# Side-chain chemistry at a nanobody interface with a helix-turn-helix protein

The starting design is a 122-residue nanobody that lays its three CDR loops and part of its framework against a helix-turn-helix protein from Sphingomonadaceae. All structures and binding outcomes here are computed, not measured.

Target: MVRYLSLDETVSETIRILAENCRRRRAALGLSQAELAERTGIAVSHTSNIENARANPTVEILDLLAGEFGCRTAALLMPMDDEPSG

Starting design: ELQLVESGGGLVQAGGSLTVSCAASGRTSGILLMAWSRQAPGKERELVAGIFDSGSTNYADTVKGRFTISRDNAKNTLYLQMNSLKPEDTAMYYCAAHQFRPDGDPYLYKYWGQGTQVTVSG

Structure prediction before any mutation:
């Protein structure tokens, strides 16, 4: 009998961190997923899958995202800080 | 500075085929991705297809199976072969490139051509 694990049980923490980075940084720029896709050259379906932690993108894809977000590529793989306290 | 010039646009009947080209000149090293985007009147510009320096490709869902992106590295020329054209493919087609600076700067810079018009009549 083959066991199936839920997506949540198999998704790496790094993939979740990347998804959160992409969601937050895109929102900070005021861009839709379609607008981000156009700006980065990444297909909109792939952008959506990254943000929902359903994709394991290549370093080339990460470079395109980082370029649009104005950050180093490695920053996308690190937990983001909470909003700065006022 | 990197320069991009598109050509090959024109009028074509629905169901027909057309190839557009983009010649890159100037500082052409360090290009990570070349891509085609398009913009129809009254609509936002949208990604059509991209090709990485590695040869990997990606396509918008609306053109998969109909369009093929390719690159001739010796000529620094990007191509888009468009088959089974539909009236909704009518748009200005823009070439874009994402390029690293030569000093190892990790940030990408984006360059655009001026576009070539593709018109598909039904």
């Amino acid at each position: 009998m083959v066991r199936y694990l839920s997506l949540d049980e198999t998704v790496s923490e790094t993939i979740r961190i990347l998804a959160e980075n992409c969601r937050r940084r895109r929102a900070a720029l005021g861009l839709s997923q379609a607008e981000l896709a156009e700006r980065t050259g990444i297909a909109v379906s792939h952008t959506s899958n990254i943000e929902n932690a359903r994709a394991n993108p290549t370093v080339e894809i990460l470079d395109l995202l980082a370029g649009e977000f104005g950050c180093r590529t490695a920053a996308l793989l690190m937990p983001m800080d909470d909003e700065p306290s006022g | 500075e990197l320069q991009l010039v598109e050509s090959g646009g024109g009028l074509v009947q629905a169901g027909g085929s057309l190839t557009v080209s983009c010649a890159a000149s100037g500082r052409t090293s360090g290009i990570l991705l070349m891509a085609w985007s398009r913009q129809a009147p009254g609509k936002e510009r949208e990604l059509v297809a991209g090709i990485f320096d590695s040869g990997s490709t990606n396509y918008a869902d609306t053109v998969k199976g109909r369009f093929t992106i390719s690159r001739d590295n010796a000529k620094n020329t990007l191509y888009l072969q468009m088959n089974s054209l539909k009236p909704e493919d009518t748009a200005m087609y823009y070439c874009a490139a994402h390029q690293f600076r030569p000093d190892g700067d990790p940030y990408l810079y984006k360059y655009w051509g001026q576009g070539t018009q593709v018109t598909v009549s039904g």

Numbering is sequential along each chain and follows no antibody scheme. Binder Leu32, Leu33, Phe52, His98 and Leu108 gather around the target's helical Leu64, with the acidic target residues Glu60 and Asp63 alongside. In the binder's framework, Arg45 forms a salt bridge and Ser37 a hydrogen bond with target Glu38, while Leu47 covers the target loop at Gly41 and Ile42. Each design mutates the parent sequence, meaning the best binder sequence so far.

## 1. Ser56→Ile/Tyr107→Gly

Ser56 grazes target Glu60, and Tyr107 rests on target Gly70 and Cys71. In predicted binding, this design underperforms the parent sequence. It cannot be placed reliably, so lost packing at position 107 is only a possible cause.

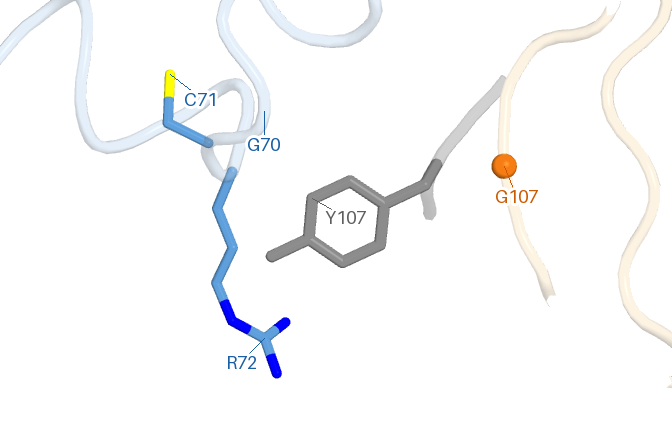
Tyr107→Gly beside target Gly70, Cys71 and Arg72, with the old side chain gray, the new residue orange and the target blue. Only one of the repeated predictions is pictured each time, with dashes for its possible hydrogen bonds; the text goes by what most predictions agree on, which may be fewer bonds.

## 2. Phe52→Tyr/Tyr107→Phe

Phe52 lies against target Glu60, Ile61 and Leu64, and Tyr107 against target Gly70 and Cys71. These mutations weaken the modelled interaction. One ring gains a hydroxyl and the other loses one, but without a dependable structure neither can be blamed.

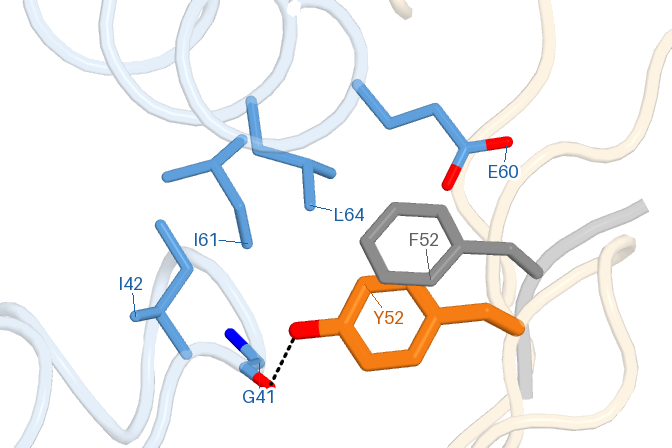
Phe52→Tyr among target Glu60, Ile61 and Leu64.

## 3. His98→Val/Leu108→Tyr

His98 contacts target Thr40 and Leu64, while Leu108 contacts target Asp63 and Leu64. Should the binder carry both mutations, its affinity is expected to fall. Its placement is uncertain, though shrinking one neighbour of target Leu64 while enlarging another may spoil their fit.

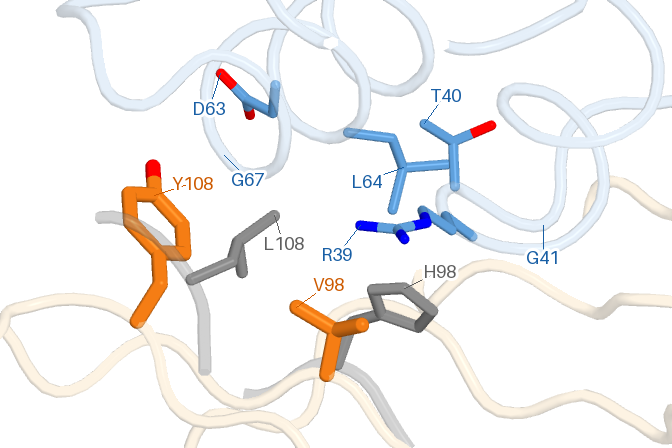
His98→Val/Leu108→Tyr, overlaid on the parent's pose, with target Thr40, Asp63 and Leu64.

## 4. Ser56→Arg/Phe100→Tyr

Ser56 is just within reach of target Glu60, and Phe100 leans on target Asp63. The pair is predicted to be highly beneficial for binding, and this design becomes the parent sequence.

Tyr100 keeps the ring contact and adds a hydrogen bond to target Asp63, whereas Arg56 finds no lasting partner. Binder Ser37 gains packing against target Glu38, although Ser54 and Asn58 lose hydrogen bonds to target Glu60 and Ala43, respectively. A hydroxyl donor suits a carboxylate, making Tyr100 a plausible contributor, but arginine's charge may also help near this acidic surface.

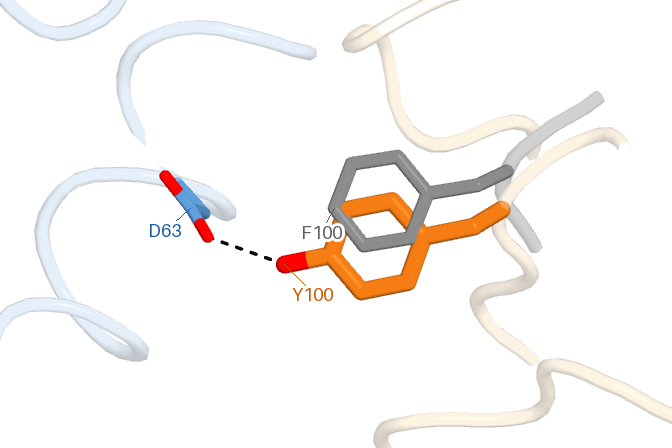
Phe100→Tyr beside target Asp63.

## 5. Phe52→Leu/Lys110→Gln

Phe52 now covers target Ile61 and Leu64, and Lys110 hydrogen-bonds to the backbone of target Arg39. For this design, computed binding deteriorates sharply. Leu52 meets target Glu60 instead, and Gln110 only brushes target Glu38 and Arg39. Losing the lysine's backbone bond may matter, as may losing the aromatic cover; the two effects are not separated.

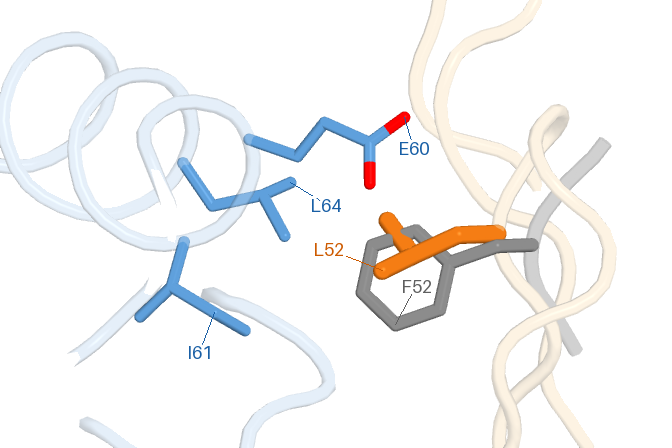
Phe52→Leu with target Glu60, Ile61 and Leu64.

## 6. Leu33→Arg/Pro106→Trp/Tyr107→Val

Leu33 touches target Gly41 and Leu64, Pro106 target Arg72, and Tyr107 target Gly70 and Cys71. Predicted binding falls far short of the parent sequence. No trustworthy arrangement emerges, but a charge beside the hydrophobic patch or a reshaped CDR3 could be responsible.

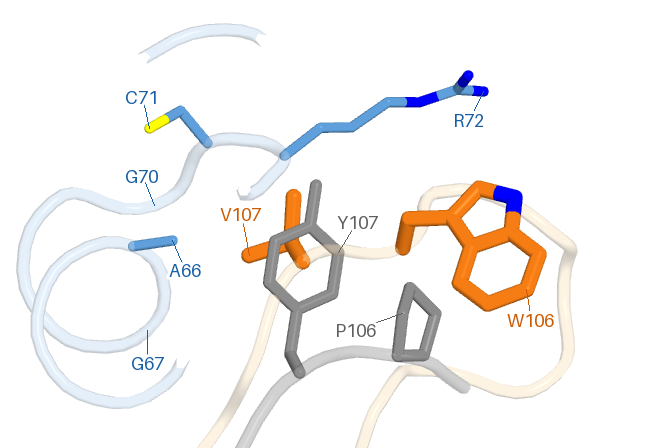
Pro106→Trp/Tyr107→Val near target Gly70, Cys71 and Arg72.

## 7. His98→Arg/Tyr100→Phe/Tyr107→Val

His98 sits against target Thr40 and Leu64, Tyr100 hydrogen-bonds to target Asp63, and Tyr107 meets target Gly70 and Cys71. Together the mutations greatly weaken the predicted interaction. The geometry is unresolved, although phenylalanine necessarily lacks the bonding hydroxyl, which may account for part of the loss.

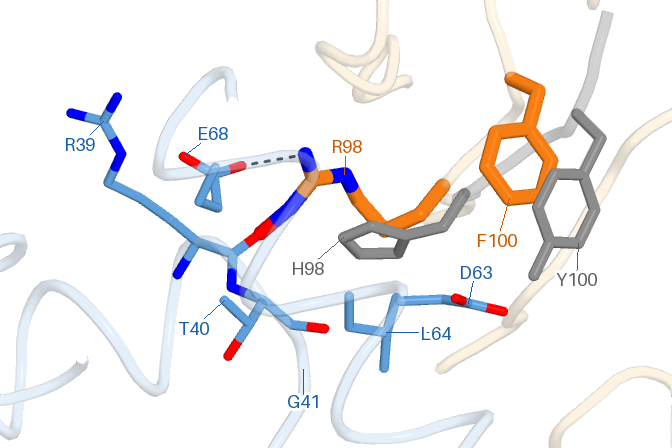
His98→Arg/Tyr100→Phe with target Thr40, Asp63 and Leu64.

## 8. Asn58→Tyr/Tyr107→Leu

Asn58 hydrogen-bonds to the backbone of target Gly41, while Tyr107 lies over target Gly70 and Cys71. With these mutations, affinity is expected to drop steeply. The model settles on no clear binding mode; a bulky ring may be unable to replace the short amide against the target loop.

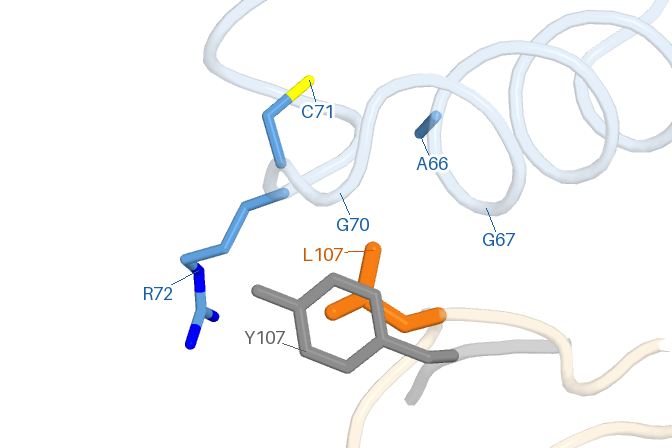
Tyr107→Leu near target Gly67, Gly70 and Cys71.

## 9. Leu33→Arg/Met34→Leu

Leu33 spans target Gly41 and Leu64, whereas Met34 has no consistent target contact. The pair is predicted to be detrimental to binding. Arg33 still touches target Leu64 and adds a hydrogen bond to the Gly41 backbone, and Leu34 stays uninvolved. Binder Leu32, Ser54 and Arg56 gain contacts, but Ser37 loses its hold on target Glu38. This suggests a shift that trades framework contact for less useful loop contacts.

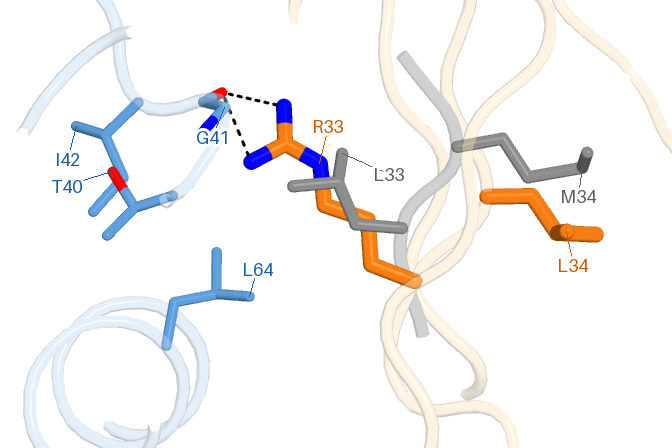
Leu33→Arg/Met34→Leu with target Gly41, Ile42 and Leu64.

## 10. Leu33→Asn/Tyr107→Pro

Leu33 offers a nonpolar surface to target Gly41 and Leu64, and Tyr107 adjoins target Gly70 and Cys71. Modelled binding deteriorates markedly, leaving no reliable complex to inspect. Asparagine may be too polar for its site, and proline may distort CDR3.

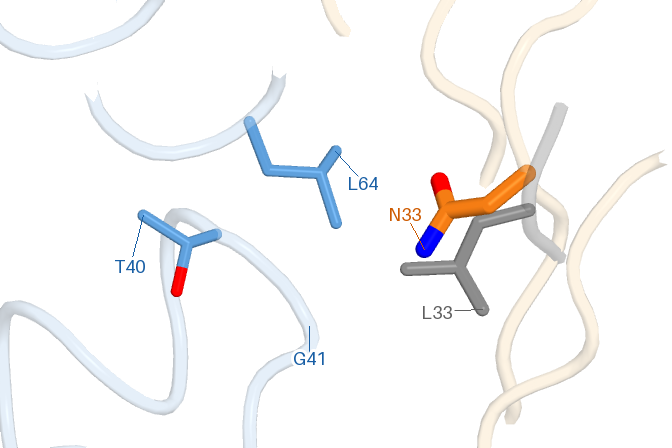
Leu33→Asn beside target Thr40, Gly41 and Leu64.

## 11. Tyr107→Ile/Tyr109→Thr

Tyr107 rests against target Gly70 and Cys71, while Tyr109 makes no stable target contact. In predicted binding, this design outperforms the parent sequence and replaces it.

Ile107 now lies against target Asp63, and Thr109 remains off the interface. Binder Leu47 exchanges target Ile42 for Glu38, and Pro106 leaves target Arg72. CDR3 may have reseated more favourably on the helix. Since designs containing valine or leucine at 107 fare poorly, albeit with other mutations, an aliphatic residue there is no guarantee, and Thr109 may contribute indirectly.

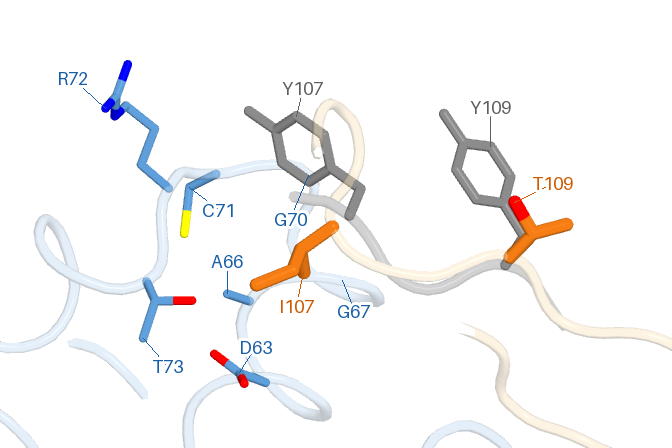
Tyr107→Ile/Tyr109→Thr with target Asp63, Gly70, Cys71 and Arg72.

## 12. Leu33→Phe/Arg56→Tyr/Leu108→Lys

Leu33 contacts target Gly41 and Leu64, Arg56 skims target Ile61, and Leu108 contacts target Asp63 and Leu64. Should the binder carry all three mutations, its computed affinity falls substantially. Its position is poorly defined. Lysine could in principle pair with target Asp63, but disturbing both leucines around target Leu64 probably costs more.

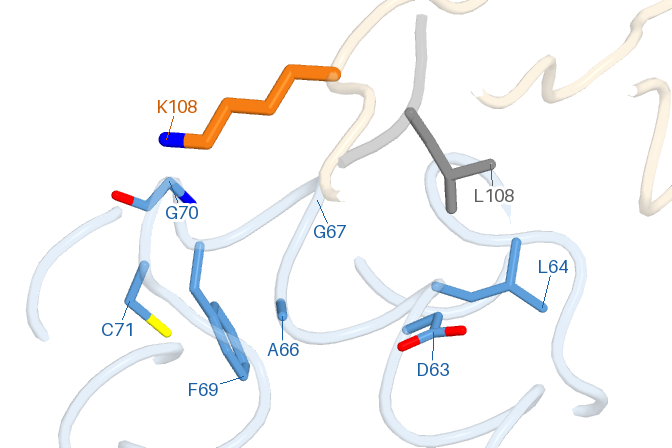
Leu108→Lys, overlaid on the parent's pose, near target Asp63, Leu64 and Gly67.

## 13. Asp53→Ser/Tyr100→Phe

Asp53 sits near the similarly charged target Glu60, and Tyr100 both touches and hydrogen-bonds to target Asp63. The pair is predicted to be strongly detrimental to binding. Ser53 removes the charge opposition and scarcely reaches target Glu60. Phe100 keeps its packing but loses the hydrogen bond, and binder Ile107 also leaves target Asp63. Read with design 4, this points to the tyrosine hydroxyl, though neither design isolates it.

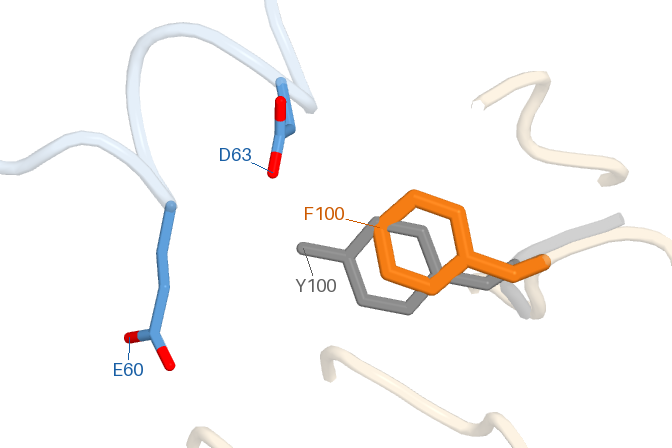
Tyr100→Phe with target Glu60 and Asp63.

## 14. Leu33→His/Asn58→Met

Leu33 meets target Gly41 and Leu64, while Asn58 bonds to the target's Gly41 backbone and touches its Ala43. For this design, predicted binding deteriorates. His33 retains the leucine's partners and bonds to the target's Gly41 backbone; Met58 gives up that bond and spreads over target Ile42, Ala43, His46 and Ile61. The contacts do not readily explain the decline, though burying a polar histidine may carry a cost.

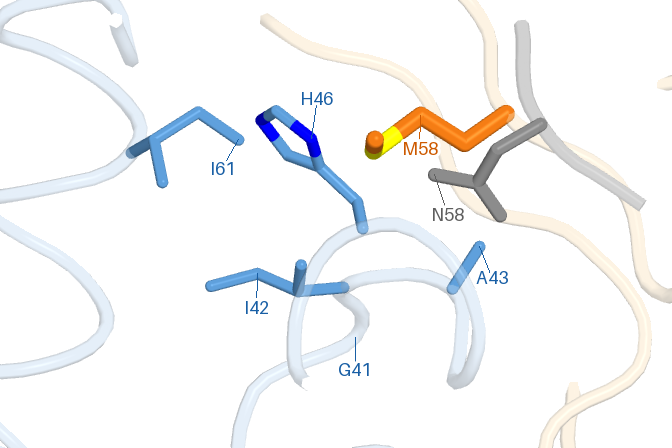
Asn58→Met among target Ile42, Ala43, His46 and Ile61.

## 15. Gly30→Asn/Phe52→Leu/Ser54→Asp

Phe52 covers target Ile61 and Leu64, while Gly30 and Ser54 have no persistent target partners. The design's predicted binding surpasses that of the parent sequence, and all three mutations are carried forward.

Leu52 now meets target Met1, as does binder Asn58, which also regains its bond to the target's Ala43 backbone. Binder Leu47 recovers target Ile42. Asn30 remains uninvolved, and Asp54 lies near target Glu60, a nominally repulsive pairing. Closer seating on the target loop and N-terminus may outweigh that repulsion. Leu52 also appears in design 5, so its value probably depends on the accompanying mutations.

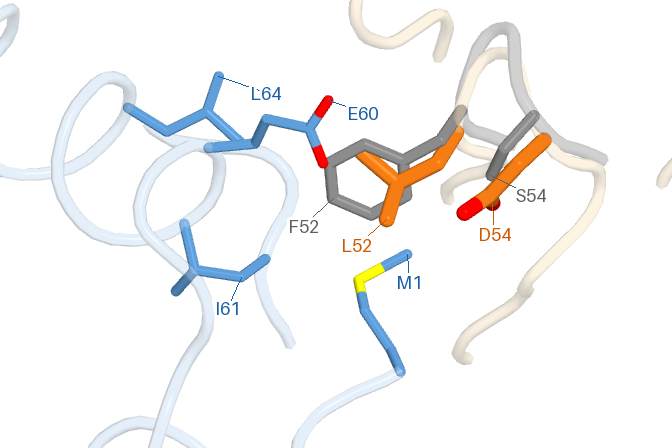
Phe52→Leu/Ser54→Asp with target Met1, Glu60, Ile61 and Leu64.

## 16. Asn58→Leu/Ile107→Thr

Asn58 bonds to the target backbone at Gly41 and Ala43 and touches target Met1, Ile42, Ala43 and His46; Ile107 contacts target Asp63. These mutations severely weaken the modelled interaction, and the parent sequence stands. No pose is well supported, but leucine, though similar in size to asparagine, cannot make its side-chain hydrogen bonds, a likely part of the loss.

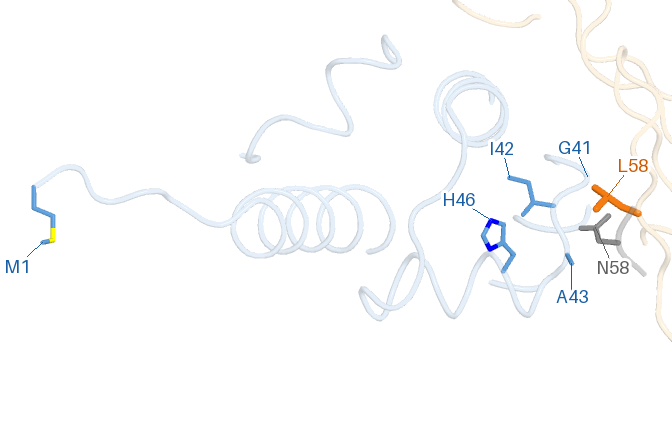
Asn58→Leu beside target Met1, Gly41, Ala43 and His46.

## The resulting design and what the target favours

Design 15 is the best overall, with predicted binding far better than the start. It carries Gly30→Asn/Phe52→Leu/Ser54→Asp/Ser56→Arg/Phe100→Tyr/Tyr107→Ile/Tyr109→Thr.

Final sequence: ELQLVESGGGLVQAGGSLTVSCAASGRTSNILLMAWSRQAPGKERELVAGILDDGRTNYADTVKGRFTISRDNAKNTLYLQMNSLKPEDTAMYYCAAHQYRPDGDPILTKYWGQGTQVTVSG

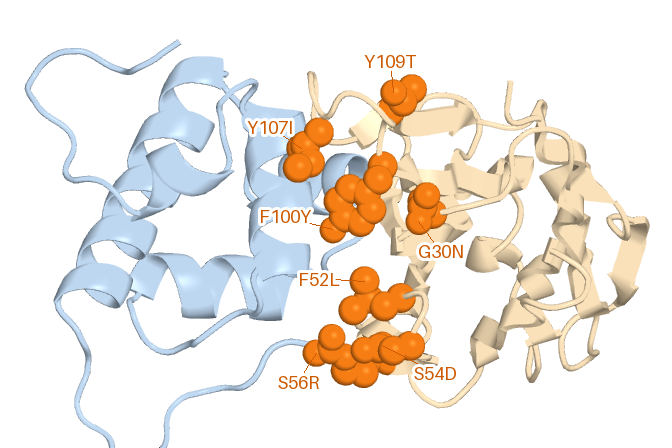
The final complex, with the target pale blue, the binder pale orange and side chains that differ from the start as orange spheres.

Because every design changes several residues, preferences at single positions remain inferences. The predictions favour keeping binder Leu32, Leu33, His98 and Leu108 around target Leu64. Beside this patch they favour specific hydrogen bonds: the Tyr100 hydroxyl to target Asp63, with Ile107 alongside, the Asn58 amide to the target backbone at Gly41 and Ala43, and the Lys110 amine to the target backbone at Glu38 and Arg39.

Framework Ser37, Arg45 and Trp112, never varied, hold target Glu38. In the final model, binder Leu52 and Arg56 engage target Met1, and Arg56 forms a salt bridge with target Glu60 that may offset the binder's nearby aspartates.

The predictions disfavour designs with polar or aromatic residues at binder position 33, hydrophobic replacements at 58, phenylalanine at 100, or the substitutions tried at 98, 108 and 110. They favour a snug, largely nonpolar centre bordered by well-placed hydrogen-bond donors.